# Nanobody substitutions against a head-to-tail stopper

The target was a head-to-tail stopper, a type of protein found where a bacteriophage head joins its tail. The sequence used may represent just one domain.

Target sequence: MERIDVWRGEAETDADGNTVQGPLTLITSFDGLVAPASTPETVSEESSGVTFDHTIYIRSAEPTGILDTDLIGVRGRRVPVDGVVCEWRKHDGTHVGDVVNVKLKEG

The site comprised strands carrying the target's Leu33, Tyr57, Arg59, Cys86 to Arg89 and Val99, bordered by Met1 and the loops around Ser38 and His91. The binder was a 117-residue nanobody, numbered sequentially rather than by an antibody scheme.

Starting nanobody: DVQLVESGGGVVQPGGSLRLSCVASGYIDDDYLLGWYRQAPGKEREKVAHIAGYSGAYYADSAKGRFTISRDESKNTVYLQMNSLRPEDTAAYYCRAIDVDDEADYWGQGTLVTVSS

The predicted pose of the binder on its target:
């Protein structure tokens, strides 16, 4: 289990009335299991510096509230959420937690 | 240990459908992350879909709207329903199971899907 931090920029209004993202703030933290998402063996940090691509498994009594626009603090990085946050449920519909994919694609 | 055996691959025309199955030996409970990956010749293996428990499916952009992942607990099986197949879907498809609590990572041997006229 690893510490998972959730960072979010709050909506702000600029001088033109447009909504913009404000400074990132730490919203909350969880303990999660970080599983590699790509190639079969040990994909965590690649020597070629290409992709950080992991699936984070968070057990919680209630939905985590993580948004698909959040940044996830994990293993010393802030990594965007990839796709939507998926609710994990048992066969009988009981909530178990959320599954969050994170992906950082370098150039 | 968990062993995964894929089946359902084959040759199909563009626009066609296939359903892949992945039967697991041993118990797969709700704590497993189950997924399908694919590798085309000369390309890196990529995630196609995953499912946690019985909901919370994720799909890669290339699969959204065409592919559906599901599981059947009574048969200890994970499925990938592939519709509207395209030539670029041609690849070896691999089933993966991750035991979240033990960080154990299991792969099947793969099943080949060829989409050509």
């Amino acid at each position: 289990m690893e510490r998972i931090d959730v960072w979010r920029g709050e909506a702000e209004t600029d001088a033109d009335g447009n909504t913009v993202q404000g400074p990132l703030t730490l919203i909350t933290s969880f303990d999660g299991l970080v599983a590699p998402a790509s190639t079969p063996e040990t994909v965590s940090e690649e020597s070629s510096g290409v992709t950080f691509d992991h699936t984070i498994y968070i057990r919680s009594a209630e939905p985590t509230g993580i948004l698909d626009t959040d940044l996830i603090g994990v293993r010393g990085r802030r990594v965007p959420v990839d796709g939507v946050v998926c609710e994990w449920r048992k066969h009988d519909g009981t909530h178990v937690g959320d599954v969050v994919n994170v992906k950082l694609k370098e150039g | 240990d968990v062993q995964l055996v894929e089946s359902g691959g084959g040759v199909v025309q563009p626009g066609g459908s296939l359903r892949l199955s992945c039967v697991a030996s041993g118990y797969i409970d709700d704590d497993y992350l189950l997924g399908w990956y694919r590798q085309a010749p000369g390309k890196e293996r990529e995630k196609v879909a995953h499912i946690a428990g019985y909901s919370g499916a994720y799909y890669a952009d290339s699969a959204k709207g065409r592919f559906t992942i599901s599981r059947d607990e009574s048969k200890n099986t994970v499925y990938l329903q592939m519709n509207s197949l395209r030539p670029e879907d041609t690849a070896a498809y691999y089933c993966r199971a991750i035991d979240v609590d033990d960080e154990a990572d299991y792969w099947g041997q793969g099943t080949l899907v060829t989409v050509s006229s």

Nothing was measured in the lab: every structure and outcome came from computational prediction. Each step was made on, and compared with, the best design up to then, called the reference.

## Step 1: Asp31 to Ser, Tyr58 to Asn, Asp101 to Gln

These substitutions removed negative charges from CDR1 and CDR3 and an aromatic ring from CDR2. The starting nanobody had no reliable placement on the target, so the old residues had no assignable partners. Predicted affinity stayed about level, and the start remained the reference. The variant's position was equally uncertain.

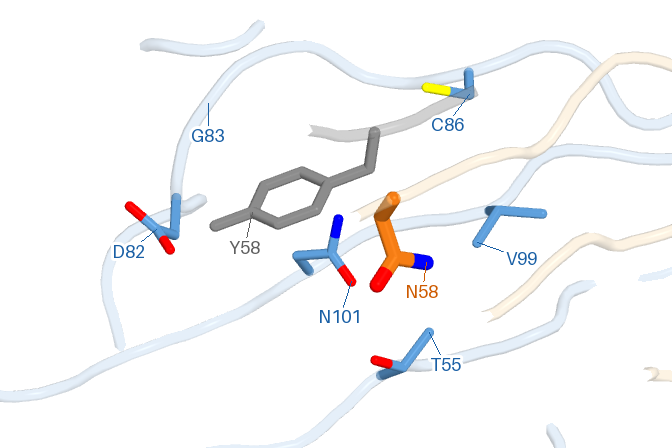
Binder Tyr58 to Asn near the target's Cys86, Val99 and Asn101, with the old side chain gray, the new one orange and target residues blue. Only one of the repeated predictions is pictured each time, with dashes for its possible hydrogen bonds; the discussion ignores those that don't recur across predictions.

## Step 2: Ala52 to Phe, Tyr54 to Arg, Glu103 to Asp

CDR2 received a bulky ring and a positive charge, while a CDR3 acid was shortened. Again, the old residues had no known contacts. The variant scored below the reference and was dropped. With neither design placed dependably, the structures offered no explanation.

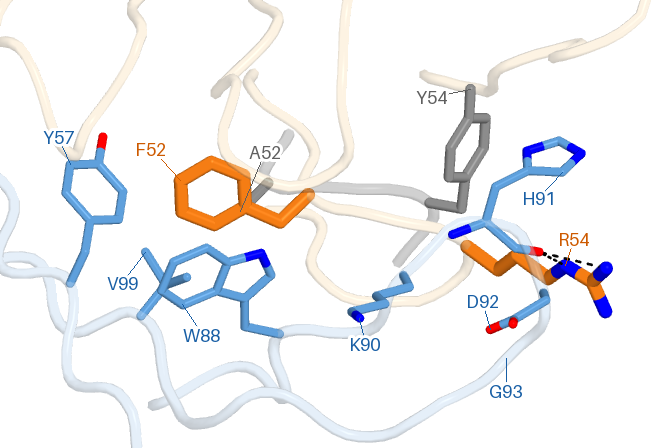
Binder Tyr54 to Arg and Ala52 to Phe, with the target's Tyr57, Trp88, Lys90 and His91.

## Step 3: Leu33 to Phe

The binder's Leu33, in CDR1 and still without a defined partner, became aromatic. Predicted affinity rose, making this the new reference. The nanobody now had a credible pose, with Phe33 against the target's Tyr57. The added hydrophobic surface may have helped it settle there.

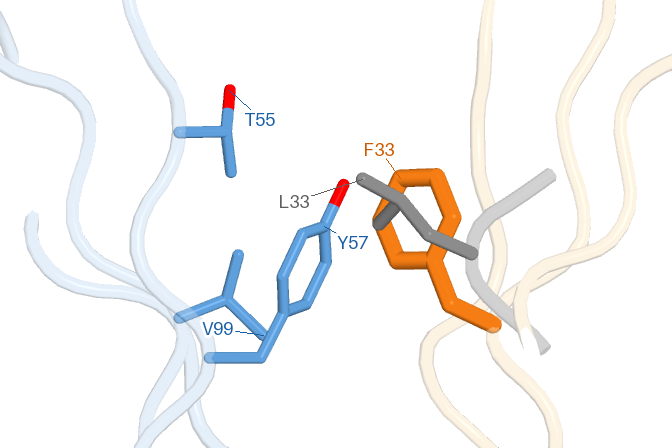
Binder Leu33 to Phe beside the target's Thr55, Tyr57 and Val99.

## Step 4: Phe33 to Leu, Ala52 to Pro, Tyr54 to Gly

Position 33 reverted, giving up the ring that lay on the target's Tyr57. In CDR2, Ala52 had rested on the target's Trp88 and Tyr54 on its Lys90 and His91, and both had made main-chain hydrogen bonds with its Arg89. This combination scored far above the reference and replaced it.

Leu33 touched both Tyr57 and Trp88, and Pro52 lay against Glu87 and Trp88. The bonds to Arg89 survived, and the Gly54 backbone also bonded to His91. The binder's Ser55 switched its hydrogen bond from the backbone of Glu87 to that of Lys90, its Asp31 lost a bond to Trp88, and its Arg45 and His50 picked up the target's Ser38 and Cys86, respectively.

Only Pro52 and Gly54 now differed from the start, so that pair accounted for the gain over it, in unknown shares. Proline restricts the backbone while glycine permits unusual turns, and together they plausibly shaped CDR2 to follow the target's strand.

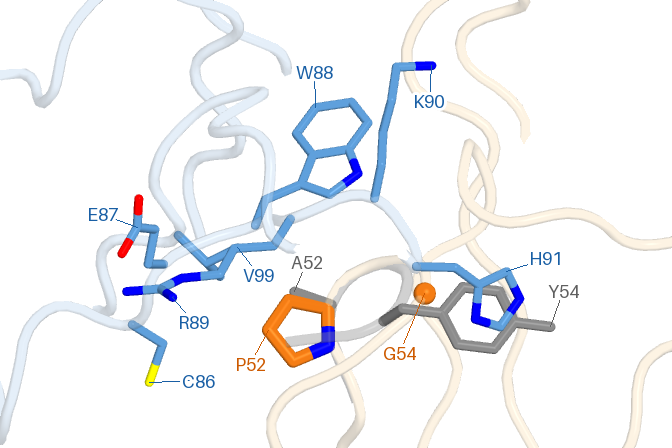
Binder Ala52 to Pro and Tyr54 to Gly along the target's Cys86 to His91.

## Step 5: Gly56 to Ser

Gly56, in CDR2, had no persistent contact with the target. Giving it a side chain made predicted affinity fall sharply, and the substitution was not kept. Ser56 only grazed the target's Glu87 and Arg89, which hardly explained the loss. In this sequence, the loop may have needed glycine's flexibility.

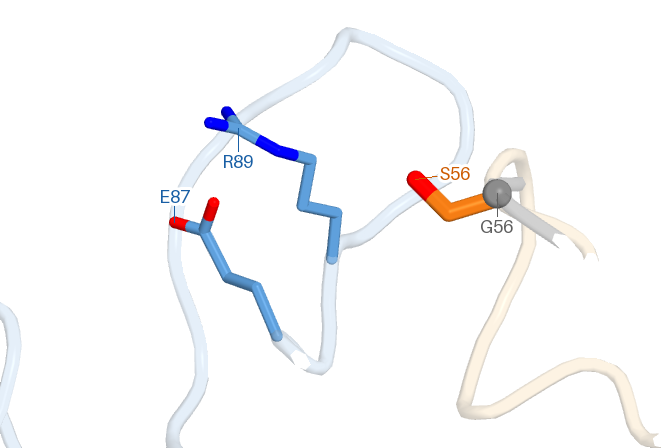
Binder Gly56 to Ser near the target's Glu87 and Arg89.

## Step 6: Pro52 to Ala, Gly53 to Asp, Asp101 to Ser

In the reference, Pro52 sat on the target's Glu87 and Trp88 and bonded to the Arg89 backbone, Gly53 brushed Trp88 and Arg89, and Asp101 formed a salt bridge with Arg59. The variant scored far below the reference and was discarded. It had no reliable pose. An altered CDR2 shape, the missing charge pair or both could have been responsible.

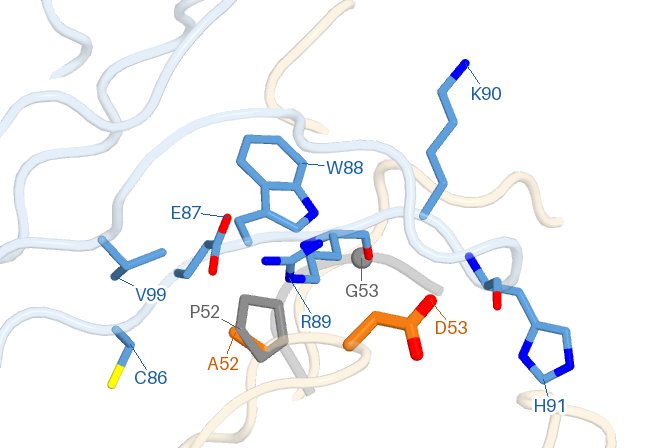
Binder Pro52 to Ala and Gly53 to Asp, with the target's Glu87, Trp88 and Arg89.

## Step 7: Asp31 to Phe, Tyr58 to Phe, Glu103 to Pro

The binder's Asp31 also formed a salt bridge with the target's Arg59. Tyr58 lay on the target's Cys86 and bonded to its Glu87 backbone, while Glu103 touched its Leu33 and bonded to its Met1 backbone. Predicted affinity fell steeply, so the reference stood. The placement became uncertain. Each substitution removed a polar group that had a partner, so none could be singled out.

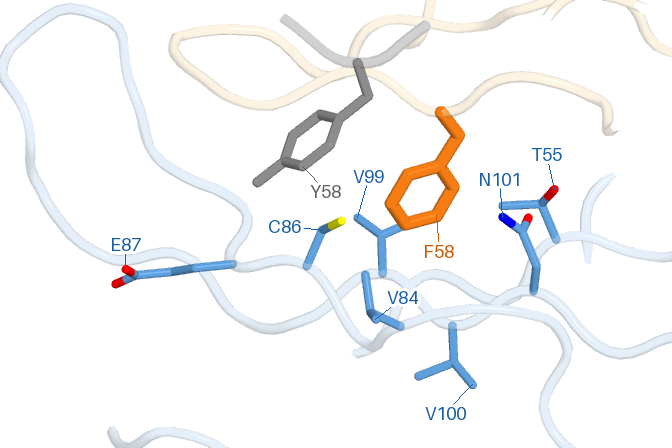
Binder Tyr58 to Phe near the target's Val84, Cys86, Glu87 and Val99.

## Step 8: Ala57 to Thr

The binder's Ala57, in CDR2, made no lasting contact with the target. With threonine there, the design scored far below the reference and was set aside. Thr57 found no partner either, but His50 left the target's Cys86, and Gly54 lost its bonds to Arg89 and His91. The effect looked indirect, as though the branched side chain had disturbed the loop in this background.

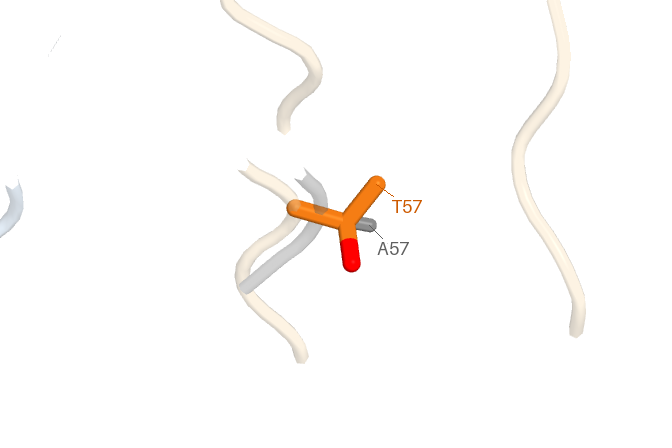
Binder Ala57 to Thr, with no target residue close enough to draw.

## Step 9: Asp30 to Glu, Asp101 to Ile, Glu103 to Ile

Asp30, in CDR1, lay against the target's Lys90 and His91, bonding to Trp88 through its backbone and to the His91 backbone through its side chain. Asp101 paired with the target's Arg59, and Glu103 met its Met1 and Leu33. A large fall in predicted affinity ruled the variant out. No dependable pose remained. Isoleucine could not replace either acid's polar interactions, and glutamate may have been too long at position 30.

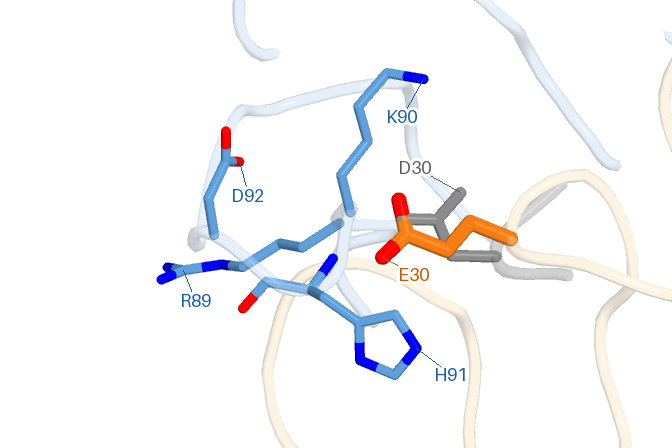
Binder Asp30 to Glu near the target's Arg89 to Asp92, with the variant laid onto the reference pose.

## Step 10: Pro52 to Met, Arg96 to Pro, Ile98 to Leu

Pro52 sat along the target's Glu87 to Arg89. In CDR3, Arg96 bonded to the backbone of the target's Pro36 and Ala37, and Ile98 leaned on its Tyr57. The result scored far below the reference and was rejected. It could not be placed with confidence. Proline could not supply arginine's hydrogen bonds and may have distorted the base of CDR3, but either other substitution might have sufficed.

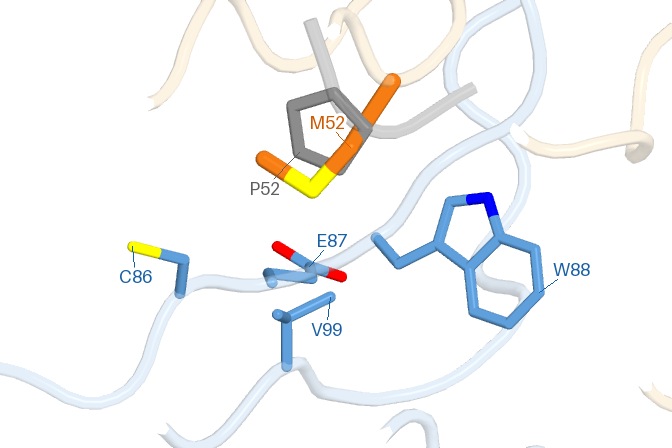
Binder Pro52 to Met beside the target's Cys86, Glu87, Trp88 and Val99.

## Step 11: Asp30 to Thr, Leu33 to Tyr, Ser55 to Gly

Asp30 engaged the target's Trp88, Lys90 and His91, the binder's Leu33 touched Tyr57 and Trp88, and Ser55 bonded to the Lys90 backbone. Predicted affinity fell a long way, leaving the reference unchanged.

The nanobody shifted. Thr30 had no steady partner, Tyr33 kept only Tyr57, and Gly55 merely skimmed Arg89. In the framework, Arg45 lost the target's Ser38, Tyr37 moved from Ser38 to Ala37, and Lys47 bonded to the target's Asp53 and Thr55. These new contacts apparently did not make up for the looser hold around Trp88 to His91.

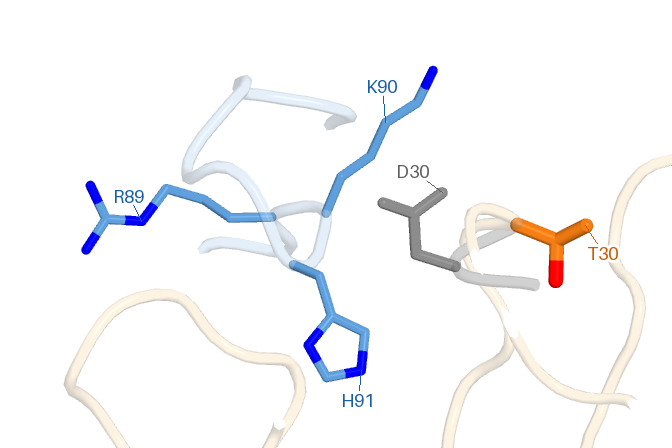
Binder Asp30 to Thr near the target's Arg89, Lys90 and His91.

## Step 12: Gly56 to Ser, Ala57 to Thr, Asp99 to Ile

Neither Gly56 nor Ala57 touched the target consistently, and Asp99, in CDR3, only grazed the target's Leu33. Together the substitutions scored above the reference, and all three were carried forward.

Ser56 now bonded to the target's Glu87 backbone, Thr57 still had no partner, and Ile99 touched Leu33 as lightly as aspartate had. The binder's Val100 and Glu103 gained packing on Met1, while Pro52 lost Glu87. Both CDR2 substitutions had been very costly alone, so their effect depended on context. They may have accommodated each other, or removing a charge beside a hydrophobic patch may have reseated CDR3. Ile99 was never tested alone.

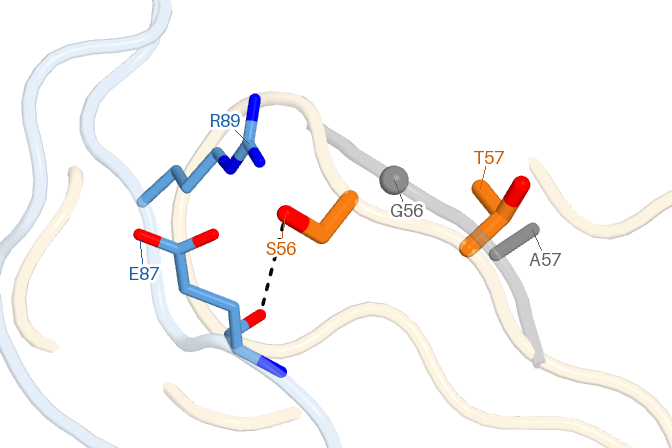
Binder Gly56 to Ser and Ala57 to Thr, with the target's Glu87 and Arg89.

## Step 13: Ile98 to Leu

Ile98, which rested on the target's Tyr57, was exchanged for its isomer. Predicted affinity fell markedly, and isoleucine stayed. The variant had no trustworthy pose, as in step 10, which included the same substitution. Since size and hydrophobicity hardly changed, isoleucine's branch next to the backbone probably mattered for the fit or the loop's shape.

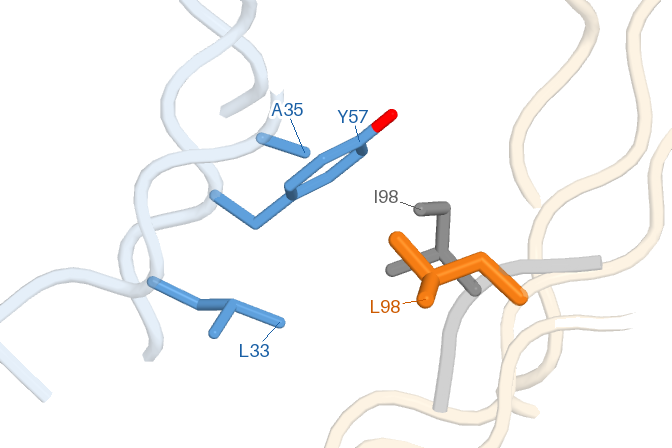
Binder Ile98 to Leu near the target's Leu33, Ala35 and Tyr57.

## Step 14: Val100 to Lys

The binder's Val100, in CDR3, nestled among the target's Met1, Leu33, Tyr57 and Trp88. The lysine variant scored far below the reference and was dropped. Its placement was unreliable. A long, positively charged side chain probably suited neither this hydrophobic patch nor the nearby Arg59.

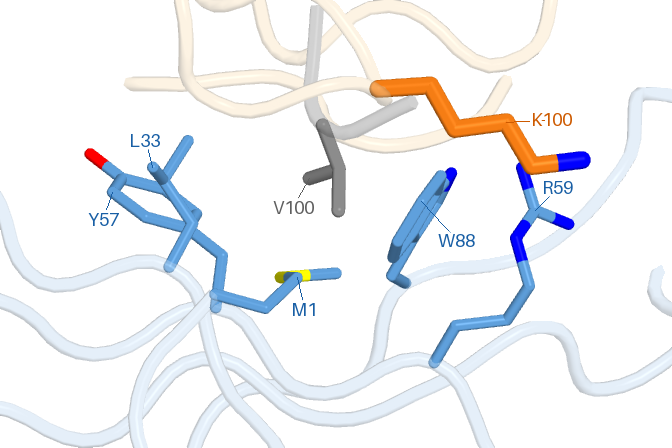
Binder Val100 to Lys among the target's Met1, Leu33, Tyr57, Arg59 and Trp88, with the variant laid onto the reference pose.

## Step 15: Tyr58 to Phe

Tyr58 lay against the target's Cys86 and Glu87, its hydroxyl bonded to the Glu87 backbone. Removing that hydroxyl left predicted affinity essentially unchanged, and the reference was retained. Phe58 kept only the Cys86 contact, so the hydrogen bond seemed dispensable here. This suggested that the loss in step 7 owed more to positions 31 or 103, although the background differed.

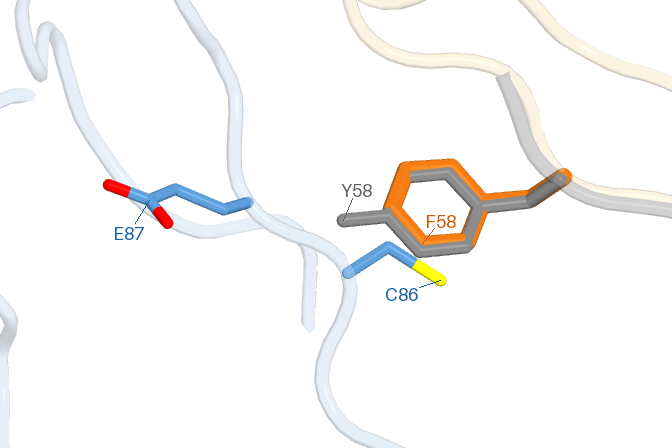
Binder Tyr58 to Phe beside the target's Cys86 and Glu87.

## Step 16: Val100 to Tyr

An aromatic ring replaced the valine that contacted the target's Met1, Leu33, Tyr57 and Trp88. Predicted affinity fell heavily, so valine was kept. Tyr100 preserved those contacts and reached Arg59, and Pro52 gained the target's Val99, so the contacts alone did not explain the result. Taken with the lysine variant, it suggested room for only a compact, nonpolar side chain.

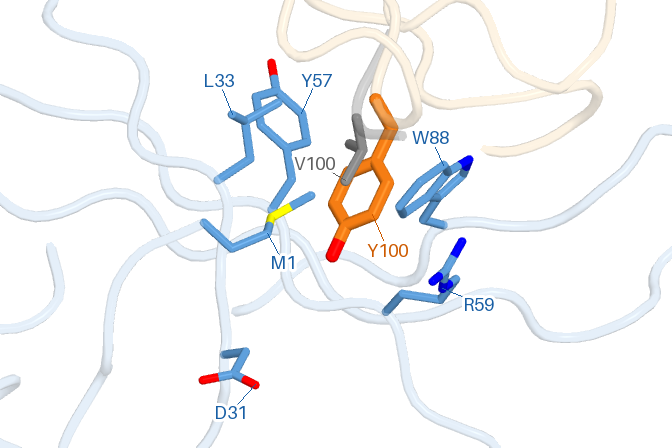
Binder Val100 to Tyr among the target's Met1, Leu33, Tyr57, Arg59 and Trp88.

## Step 17: Gly53 to Asn

Gly53, in CDR2, made only glancing contact with the target's Trp88 and Arg89. With asparagine, the design scored far below the reference and was not adopted. It lost its defined pose, as had the Asp53 variant of step 6. A side chain here may have crowded the target's strand or hindered the turn.

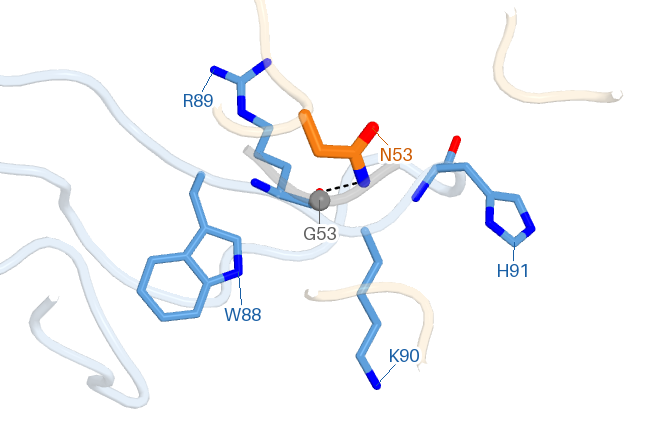
Binder Gly53 to Asn beside the target's Trp88 to His91.

## The resulting design

The step 12 design was the best overall, with a confidently modelled interface and a predicted affinity far above the start's. It carried Ala52 to Pro, Tyr54 to Gly, Gly56 to Ser, Ala57 to Thr and Asp99 to Ile.

Final nanobody: DVQLVESGGGVVQPGGSLRLSCVASGYIDDDYLLGWYRQAPGKEREKVAHIPGGSSTYYADSAKGRFTISRDESKNTVYLQMNSLRPEDTAAYYCRAIIVDDEADYWGQGTLVTVSS

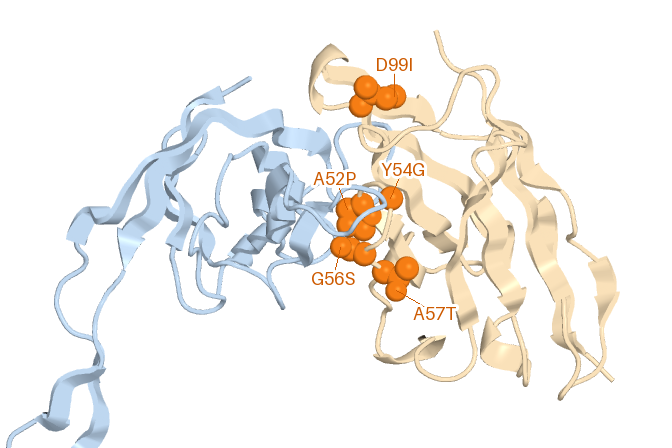
The whole final complex, with the target pale blue, the binder pale orange and side chains that differ from the start as orange spheres.

## What this target wanted from a binder

The predictions favored a CDR2 that followed the target's Cys86 to His91, with Pro52, Gly53 and Gly54 allowing backbone pairing at Arg89. Ser55 and Ser56 added hydrogen bonds to the target's main chain, and position 58 accepted tyrosine or phenylalanine against Cys86.

On the hydrophobic patch formed by the target's Met1, Leu33, Tyr57 and Trp88, they favored closely fitting aliphatic side chains: the binder's Leu33, Ile98 and Val100. Around it, the binder's Asp31 and Asp101 paired with Arg59, Asp30 engaged Trp88, Lys90 and His91, and Glu103 reached Met1, although these acids were only ever changed in combinations. Arg96 and the framework's Tyr37, Arg45 and Trp107 covered the target's Pro36 to Pro40.

The predictions argued against bulk or positive charge at position 100, leucine at 98, replacing Gly53, and introducing Ser56 or Thr57 alone, since those two were favored only together and alongside Ile99.